Client: The target is a YwqK family antitoxin from an Acetobacterium toxin-antitoxin system.

Target sequence: MKIKDKKVLVRERCSYGDYVEGFRLKDGWIKGKKYEDKKVIAEGDFFNGLLSEQGKYYHKNGEVRVKGNLKGYMEFDGFGKEHYENGNVKYEGEYRCSVWNGDGKYYDEAGNLLYDGLFENGTPAQK

Starting minibinder: LEERARRLEAALAVLRAELSALRERLKRDPHDKDAARRLQEVFPIEMDVRDALMDTNMAIFLQ

Backbone model:
């Protein structure tokens, strides 16, 4: 094993009681999980405690809340998925500035498709 | 529902303005620990307000 490939488990505090724990990739970057009150609240690539590029946020019950591509710092942009607390898909499609924007599909909690089309700033663009 | 959407839009606008300013600070200095800390504090609040607004907008659309 090359020494540059050795994974080092690190923990970096972010705020009161919050921290990111995982493996250091390069200066400022950690691939791991962010914890609040001993619960995982986010997972992915972090730069100085900030979720970037790709990642997930979780509901309090541990189910994925939202996952997808990020642009800049903690801002969903590109393709992503959102889920209800029961694990069923709520939205799948495009995001811009962390809101539904572009082509997307919206579902109810039971899994029924309710809208498939264009979204603008978090709202269906047509009725 | 429309009044709720208006209140959520107003709250979201304030939160997004602060996030935008914080992201700009981080573009200039990625090691700005104060900006990073504040961003992490504001983002969960903004995410909850944003989700509530999008839920309200869908409820209006579907009624």
């Amino acid at each position: 094993m090359k020494i540059k490939d050795k994974k080092v488990l690190v923990r970096e505090r972010c705020s009161y009681g919050d921290y990111v724990e995982g493996f250091r990739l390069k200066d400022g970057w950690i691939k791991g999980k962010k914890y609040e009150d001993k619960k995982v609240i986010a997972e992915g690539d972090f730069f100085n405690g900030l979720l970037s590029e790709q990642g997930k946020y979780y509901h309090k019950n541990g189910e994925v809340r939202v996952k997808g591509n990020l642009k800049g710092y903690m801002e969903f942009d590109g393709f992503g998925k959102e889920h209800y607390e029961n694990g069923n898909v709520k939205y799948e499609g495009e995001y811009r500035c962390s809101v539904w924007n572009g082509d997307g599909k919206y579902y109810d909690e039971a899994g029924n498709l309710l809208y498939d089309g264009l979204f603008e700033n978090g709202t269906p663009a047509q009725k | 529902l429309e009044e709720r959407a208006r209140r959520l839009e107003a709250a979201l606008a304030v939160l997004r303005a602060e996030l935008s300013a914080l992201r700009e600070r981080l573009k200039r200095d990625p090691h700005d620990k104060d900006a990073a800390r504040r961003l992490q504090e504001v983002f969960p609040i903004e995410m909850d307000v944003r989700d509530a607004l999008m839920d309200t907008n869908m409820a209006i659309f579907l009624q």

Consultant: All structures and outcomes here are computed predictions, and none has been confirmed by experiment.

Client: What does Q40→S + L62→F do to the binder?

Consultant: The pair is predicted to boost binding and becomes the running best. In helix 2, S40 keeps the hydrogen bond to target K34 while giving up packing against target C14, L50 and M74. The larger F62 reaches target Y106 as well as L114. Either mutation could be responsible.

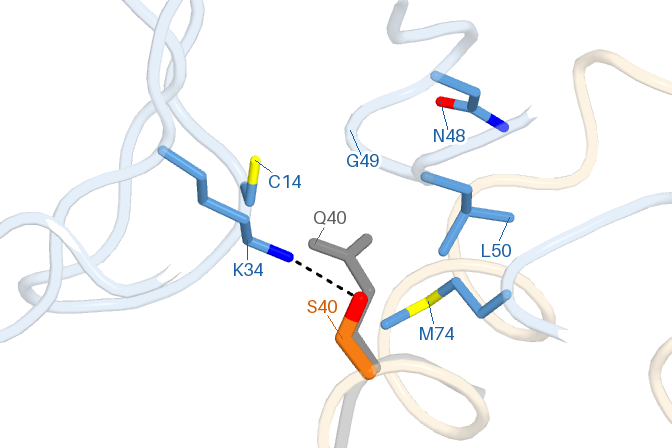
Q40→S near target C14, K34 and M74, with the old side chain gray, the new one orange and target residues blue. Only one of the repeated predictions is pictured each time, with dashes for its possible hydrogen bonds; the text goes by what most predictions agree on, which may be fewer bonds.

Client: And adding P30→L + L39→E?

Consultant: That variant is predicted to bind far worse, with no reliable placement. Loop residue P30 lay against target F47, and L39 against target L50 and M74. A charge may be costly on that greasy patch.

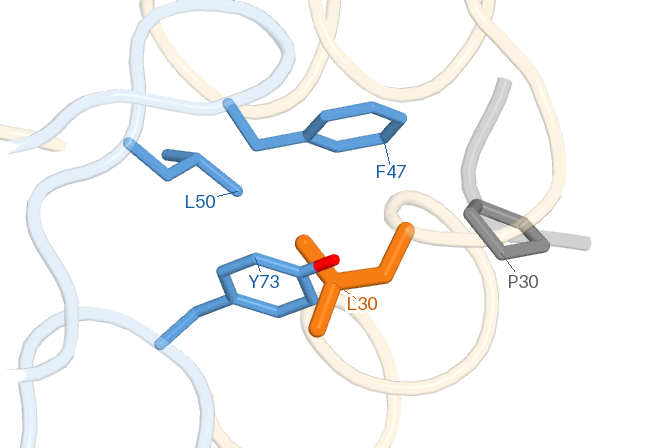
P30→L, overlaid on the earlier pose, near target F47, L50 and Y73.

Client: What about K33→F + L39→K + M47→L + D55→Y?

Consultant: These are predicted to diminish binding greatly. K39 gains a salt bridge to target E75 but leaves target L50 and M74. The other mutations lose the hydrogen bond to target N48, packing with target Y57 and the salt bridge to target K90, probably outweighing that gain.

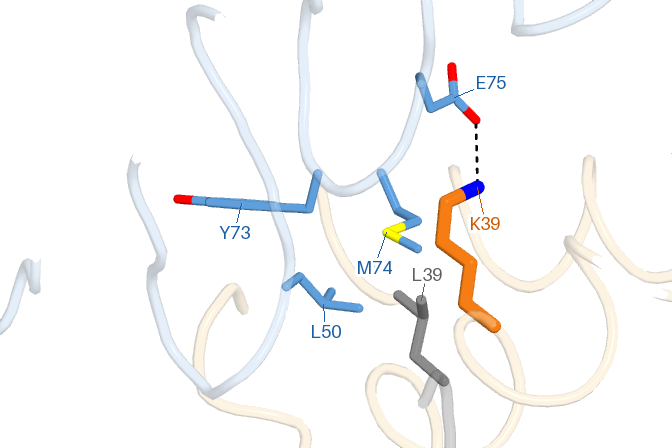
L39→K beside target L50, Y73, M74 and E75.

Client: How does R16→E + E46→Q + F61→A fare?

Consultant: Predicted binding is about the same, so the running best stays. In helix 1, E16 loses the hydrogen bond to the target's C97 backbone, while binder position 46 remains peripheral. A61 keeps target P124 but leaves target Y115, which binder F62 picks up, perhaps compensating.

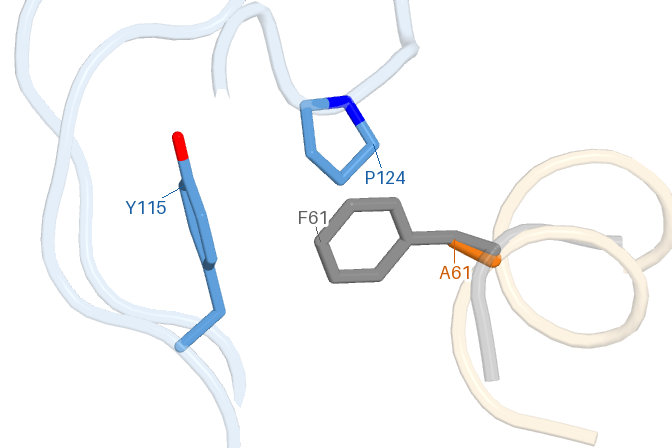
F61→A with target Y115 and P124.

Client: And D32→W + D48→L + M54→Y + F62→H?

Consultant: This one is predicted to bind worse. Uncharged L48 cannot keep the salt bridge to target R65, Y54 loses target V99, and H62 loses target Y106. In the loop, W32 finds no lasting partner to offset these losses.

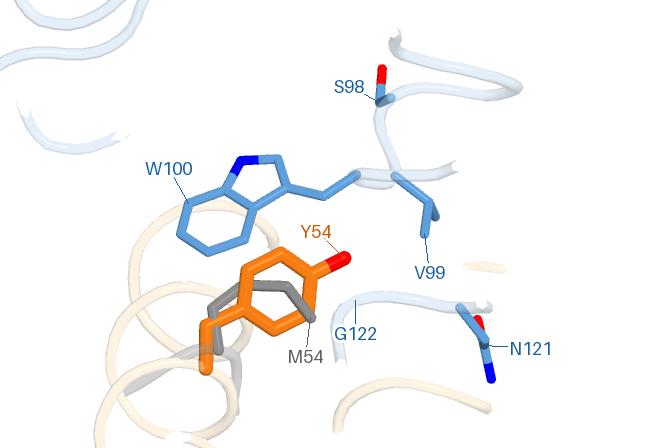
M54→Y near target V99, W100 and G122.

Client: What happens with R23→S + D32→H + L39→K + F61→E?

Consultant: The set is predicted to diminish binding. R23 bonded to the target backbone at Y73 and M74 and paired with target E75; the short serine only hydrogen-bonds to E75. E61 trades packing against target Y115 and P124 for a salt bridge to K127. New bonds from K39 to target E75 and H32 to target N48 apparently fall short of compensating.

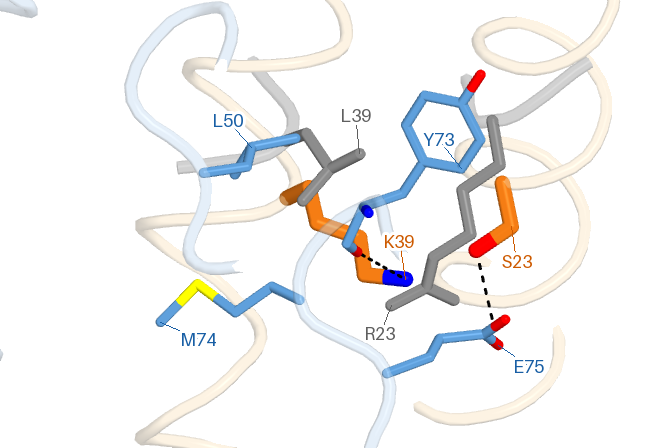
L39→K + R23→S beside target Y73, M74 and E75.

Client: How about R16→K + H31→Y + M54→D?

Consultant: The variant is predicted to bind better and becomes the running best. K16 keeps the bond to the target's C97 backbone, and Y31 still rests on target F47. D54 retains target W100, loses target V99 and G122, and sits near the like-charged target E82. The contacts do not explain the gain.

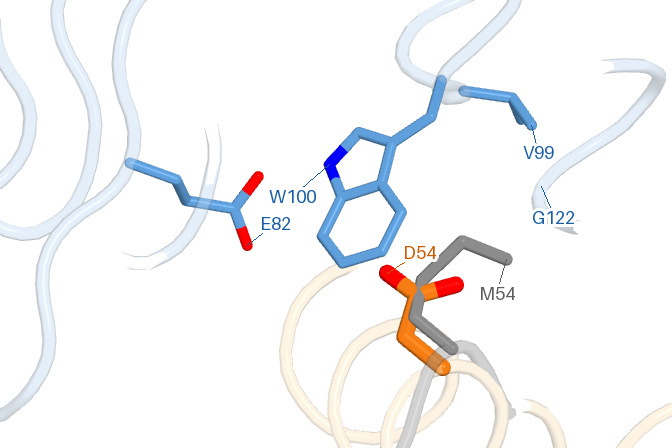
M54→D among target E82, V99, W100 and G122.

Client: And R23→E + L26→K + Y31→A + F62→R?

Consultant: Binding is predicted to be far worse, and no dependable complex emerges. E23 reverses the charge that paired with target E75. The other mutations replace hydrophobic or aromatic side chains that covered target Y73, F47, Y106 and L114, so several losses may add up.

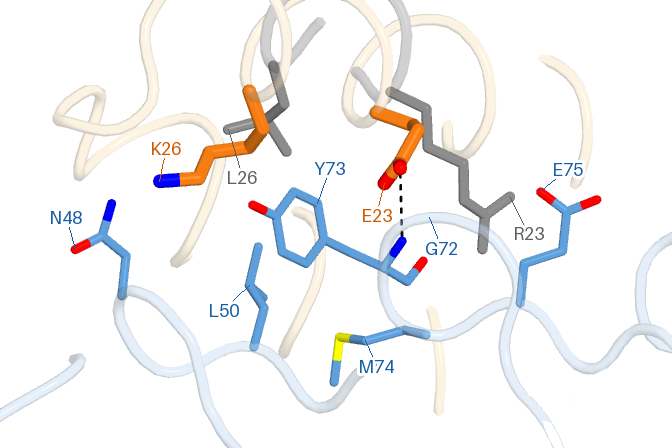
R23→E + L26→K near target Y73, M74 and E75.

Client: What does A36→D + L39→V do?

Consultant: It is predicted to diminish binding sharply. A36 nestled against target L50, which aspartate only grazes. The shorter V39 keeps target M74 but loses target L50 and Y73, and binder R23 loses its salt bridge. This patch seems to need close nonpolar cover.

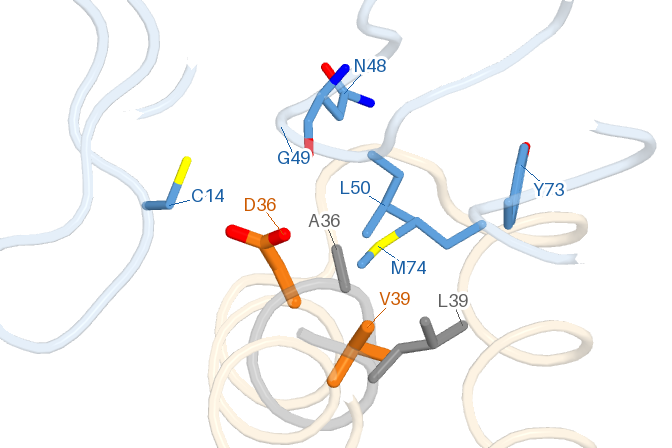
L39→V + A36→D with target L50, Y73 and M74.

Client: And A13→D + F43→N?

Consultant: Predicted binding hardly moves, and neither is kept. Binder position 13 has no stable partner before or after. N43 keeps target M74 but gives up target Y57 and F76, suggesting that the phenylalanine ring is dispensable.

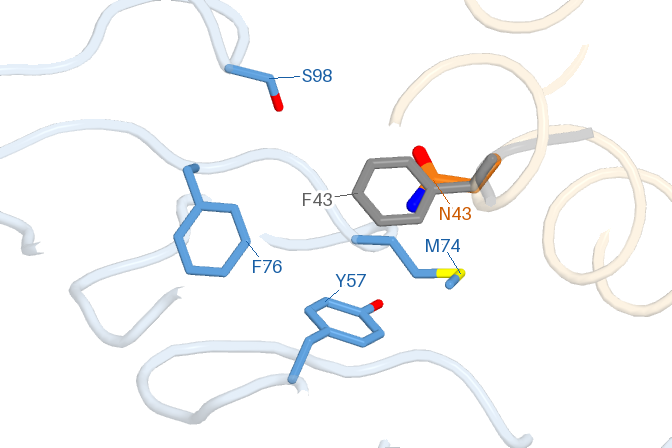
F43→N near target Y57, M74 and F76.

Client: What about K16→R + S40→D + F43→N?

Consultant: It is predicted to bind about as well, leaving the running best in place. D40 turns the hydrogen bond with target K34 into a salt bridge, but nearby target D18 may cancel the benefit. R16 still bonds to target C97, and N43 again retains only target M74.

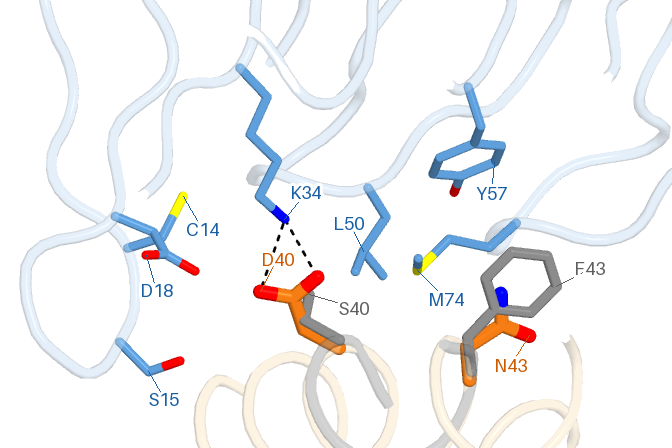
S40→D + F43→N near target D18, K34, Y57 and M74.

Client: How does R23→A + L26→Y + D51→E come out?

Consultant: It is predicted to bind much worse. E51 preserves the salt bridge to target R65, but Y26 shifts from target Y73 to F47 and L50. A23 loses all of arginine's bonds to target Y73, M74 and E75, a plausible cause, though not an isolated one.

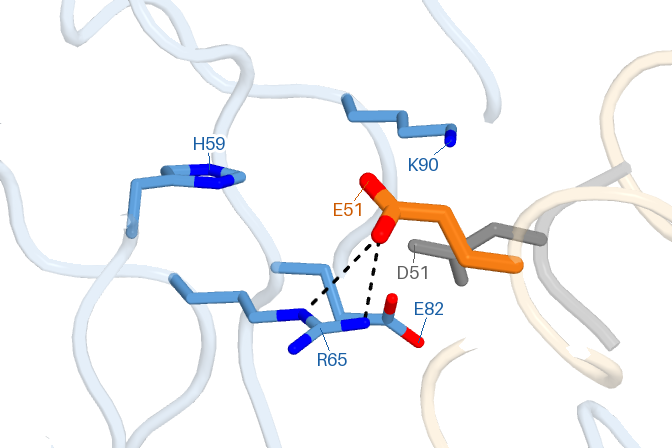
D51→E beside target R65, E82 and K90.

Client: And R23→W + L26→A + D51→P + F62→E?

Consultant: Together they are predicted to diminish binding severely, leaving the binder's position uncertain. The side chains that paired with target E75 and R65 lose their charges, and hydrophobic cover for target Y73, Y106 and L114 is removed. Proline may also distort helix 2.

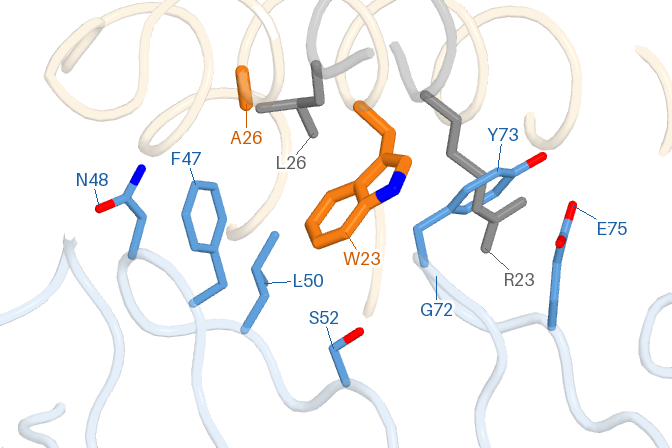
R23→W + L26→A near target L50, Y73 and E75.

Client: What of M47→P + D48→E + R50→D + F61→R?

Consultant: This variant is also predicted to bind far worse, without a trustworthy arrangement. Proline may kink helix 2 where M47 met target Y57 and R65. D50 reverses a charge that paired with target E82, and R61 replaces the ring lying on target Y115 and P124.

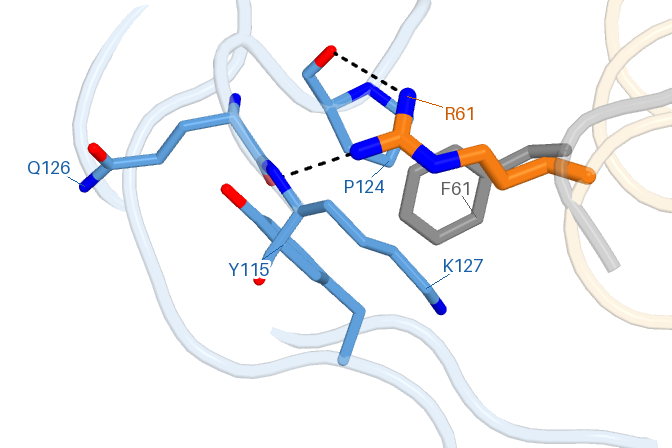
F61→R with target Y115, P124, Q126 and K127.

Client: And R23→Y + K33→R + S40→P + M47→F?

Consultant: Predicted binding is far worse, and the new contacts cannot be read reliably. Tyrosine cannot reproduce the salt bridge to target E75, while proline removes the hydroxyl that bonded to target K34 and may strain the helix.

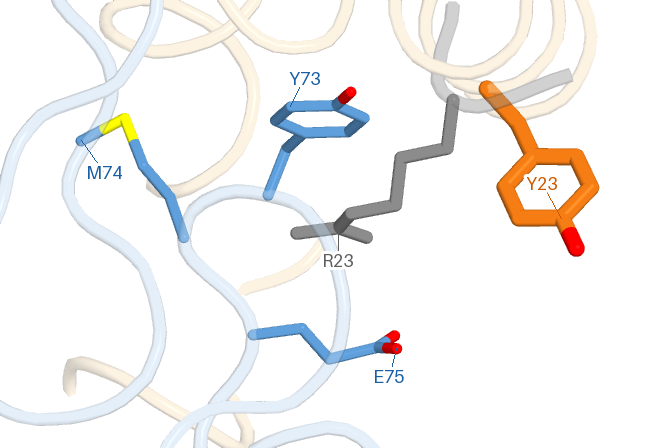
R23→Y, overlaid on the earlier pose, near target Y73, M74 and E75.

Client: How about R23→E + F43→Y + D48→E + F62→M?

Consultant: These are predicted to diminish binding greatly. Y43 adds hydrogen bonds to target M74 and S98, and E48 still pairs with target R65. However, E23 probably repels target E75 where arginine attracted it, and M62 loses target Y106.

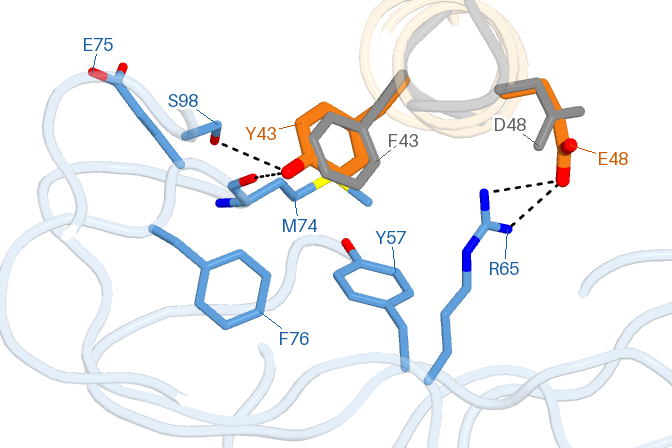
F43→Y + D48→E near target Y57, R65, M74 and S98.

Client: What does S20→A + F43→N + P44→K + R50→L do?

Consultant: It is predicted to boost binding and becomes the running best. K44 forms a salt bridge to target E36 where proline had no steady partner, and removing proline may stabilize helix 2. N43 now hydrogen-bonds to target Y57. Binder L50 keeps touching target S98 despite losing arginine's polar bonds, and A20 stays off the interface. Since earlier variants with F43→N were neutral, K44 is a plausible contributor, but no variant isolates it.

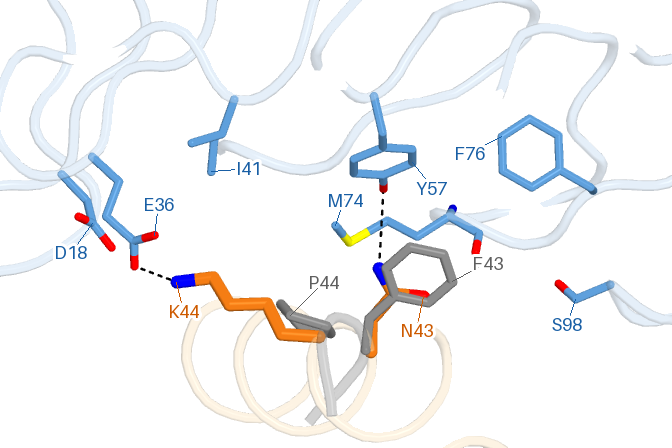
F43→N + P44→K beside target E36, Y57 and M74.

Client: And K16→R + L26→V + F61→T?

Consultant: That is predicted to bind far worse. R16 and V26 keep their partners, target C97 and Y73. F61 spanned target Y115, P124, Q126 and K127, whereas threonine only brushes P124. Alanine was tolerated here earlier, perhaps because binder F62 then took over target Y115.

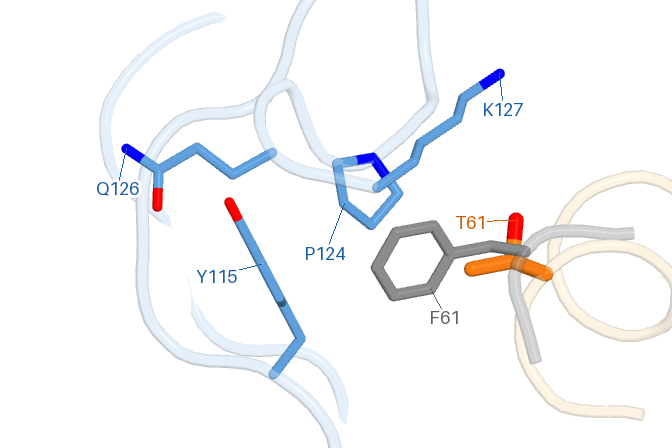
F61→T near target Y115, P124, Q126 and K127.

Client: What about K33→Q + E46→V + F61→S + F62→L?

Consultant: The combination is predicted to diminish binding sharply. Q33 keeps the hydrogen bond to target N48, and V46 loses only a marginal contact. S61 and L62 both disengage from the target patch around Y106, L114, Y115 and P124, which probably frees the end of helix 2.

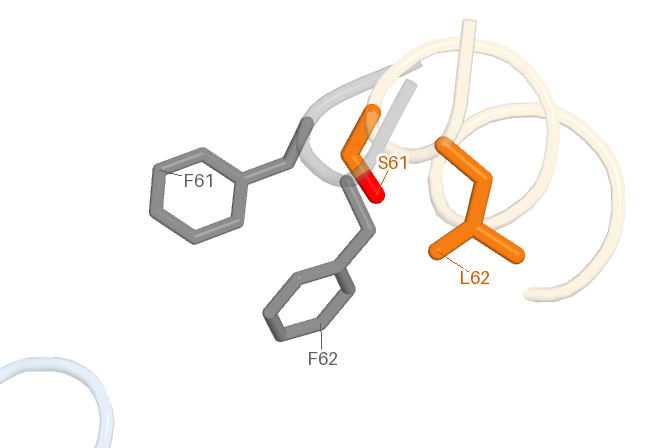
F61→S + F62→L, with the old binder overlaid on the new pose.

Client: Which design is best overall?

Consultant: The one carrying R16→K + S20→A + H31→Y + Q40→S + F43→N + P44→K + R50→L + M54→D + L62→F. It is predicted to bind far better than the start, with a confidently modelled interface.

Its sequence: LEERARRLEAALAVLKAELAALRERLKRDPYDKDAARRLSEVNKIEMDVLDALDDTNMAIFFQ

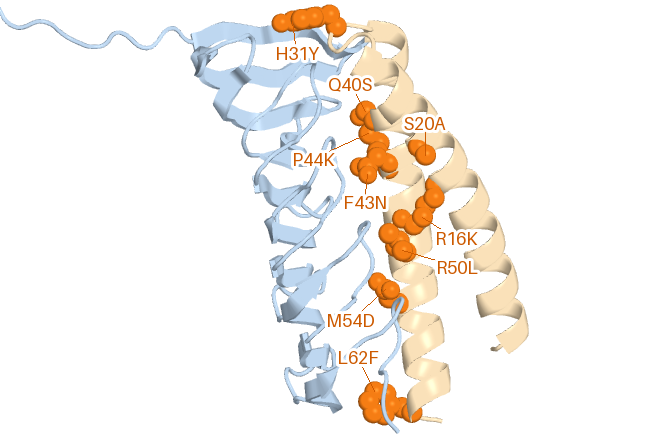
The whole final complex, with the target pale blue, the binder pale orange and side chains that differ from the start as orange spheres.

Client: So what does this target want from a binder?

Consultant: The mutations came in groups, so individual roles are inferred. The predictions favor arginine at binder position 23, reaching target E75 and the neighboring backbone; every variant replacing it fares worse. They also favor nonpolar binder L26, A36 and L39 over target L50, Y73 and M74, and aromatic rings at binder 61 and 62 over target Y106, L114, Y115 and P124.

Between those patches, they favor complementary polar groups: binder S40 with target K34, binder K44 with target E36, acids at binder 48 and 51 with target R65, and binder D55 with target K90. Binder positions 16 and 43 are more forgiving. The predictions argue against new prolines in helix 2, an acid at binder 23, charges at binder 36 or 39, and removing both rings at the end of helix 2.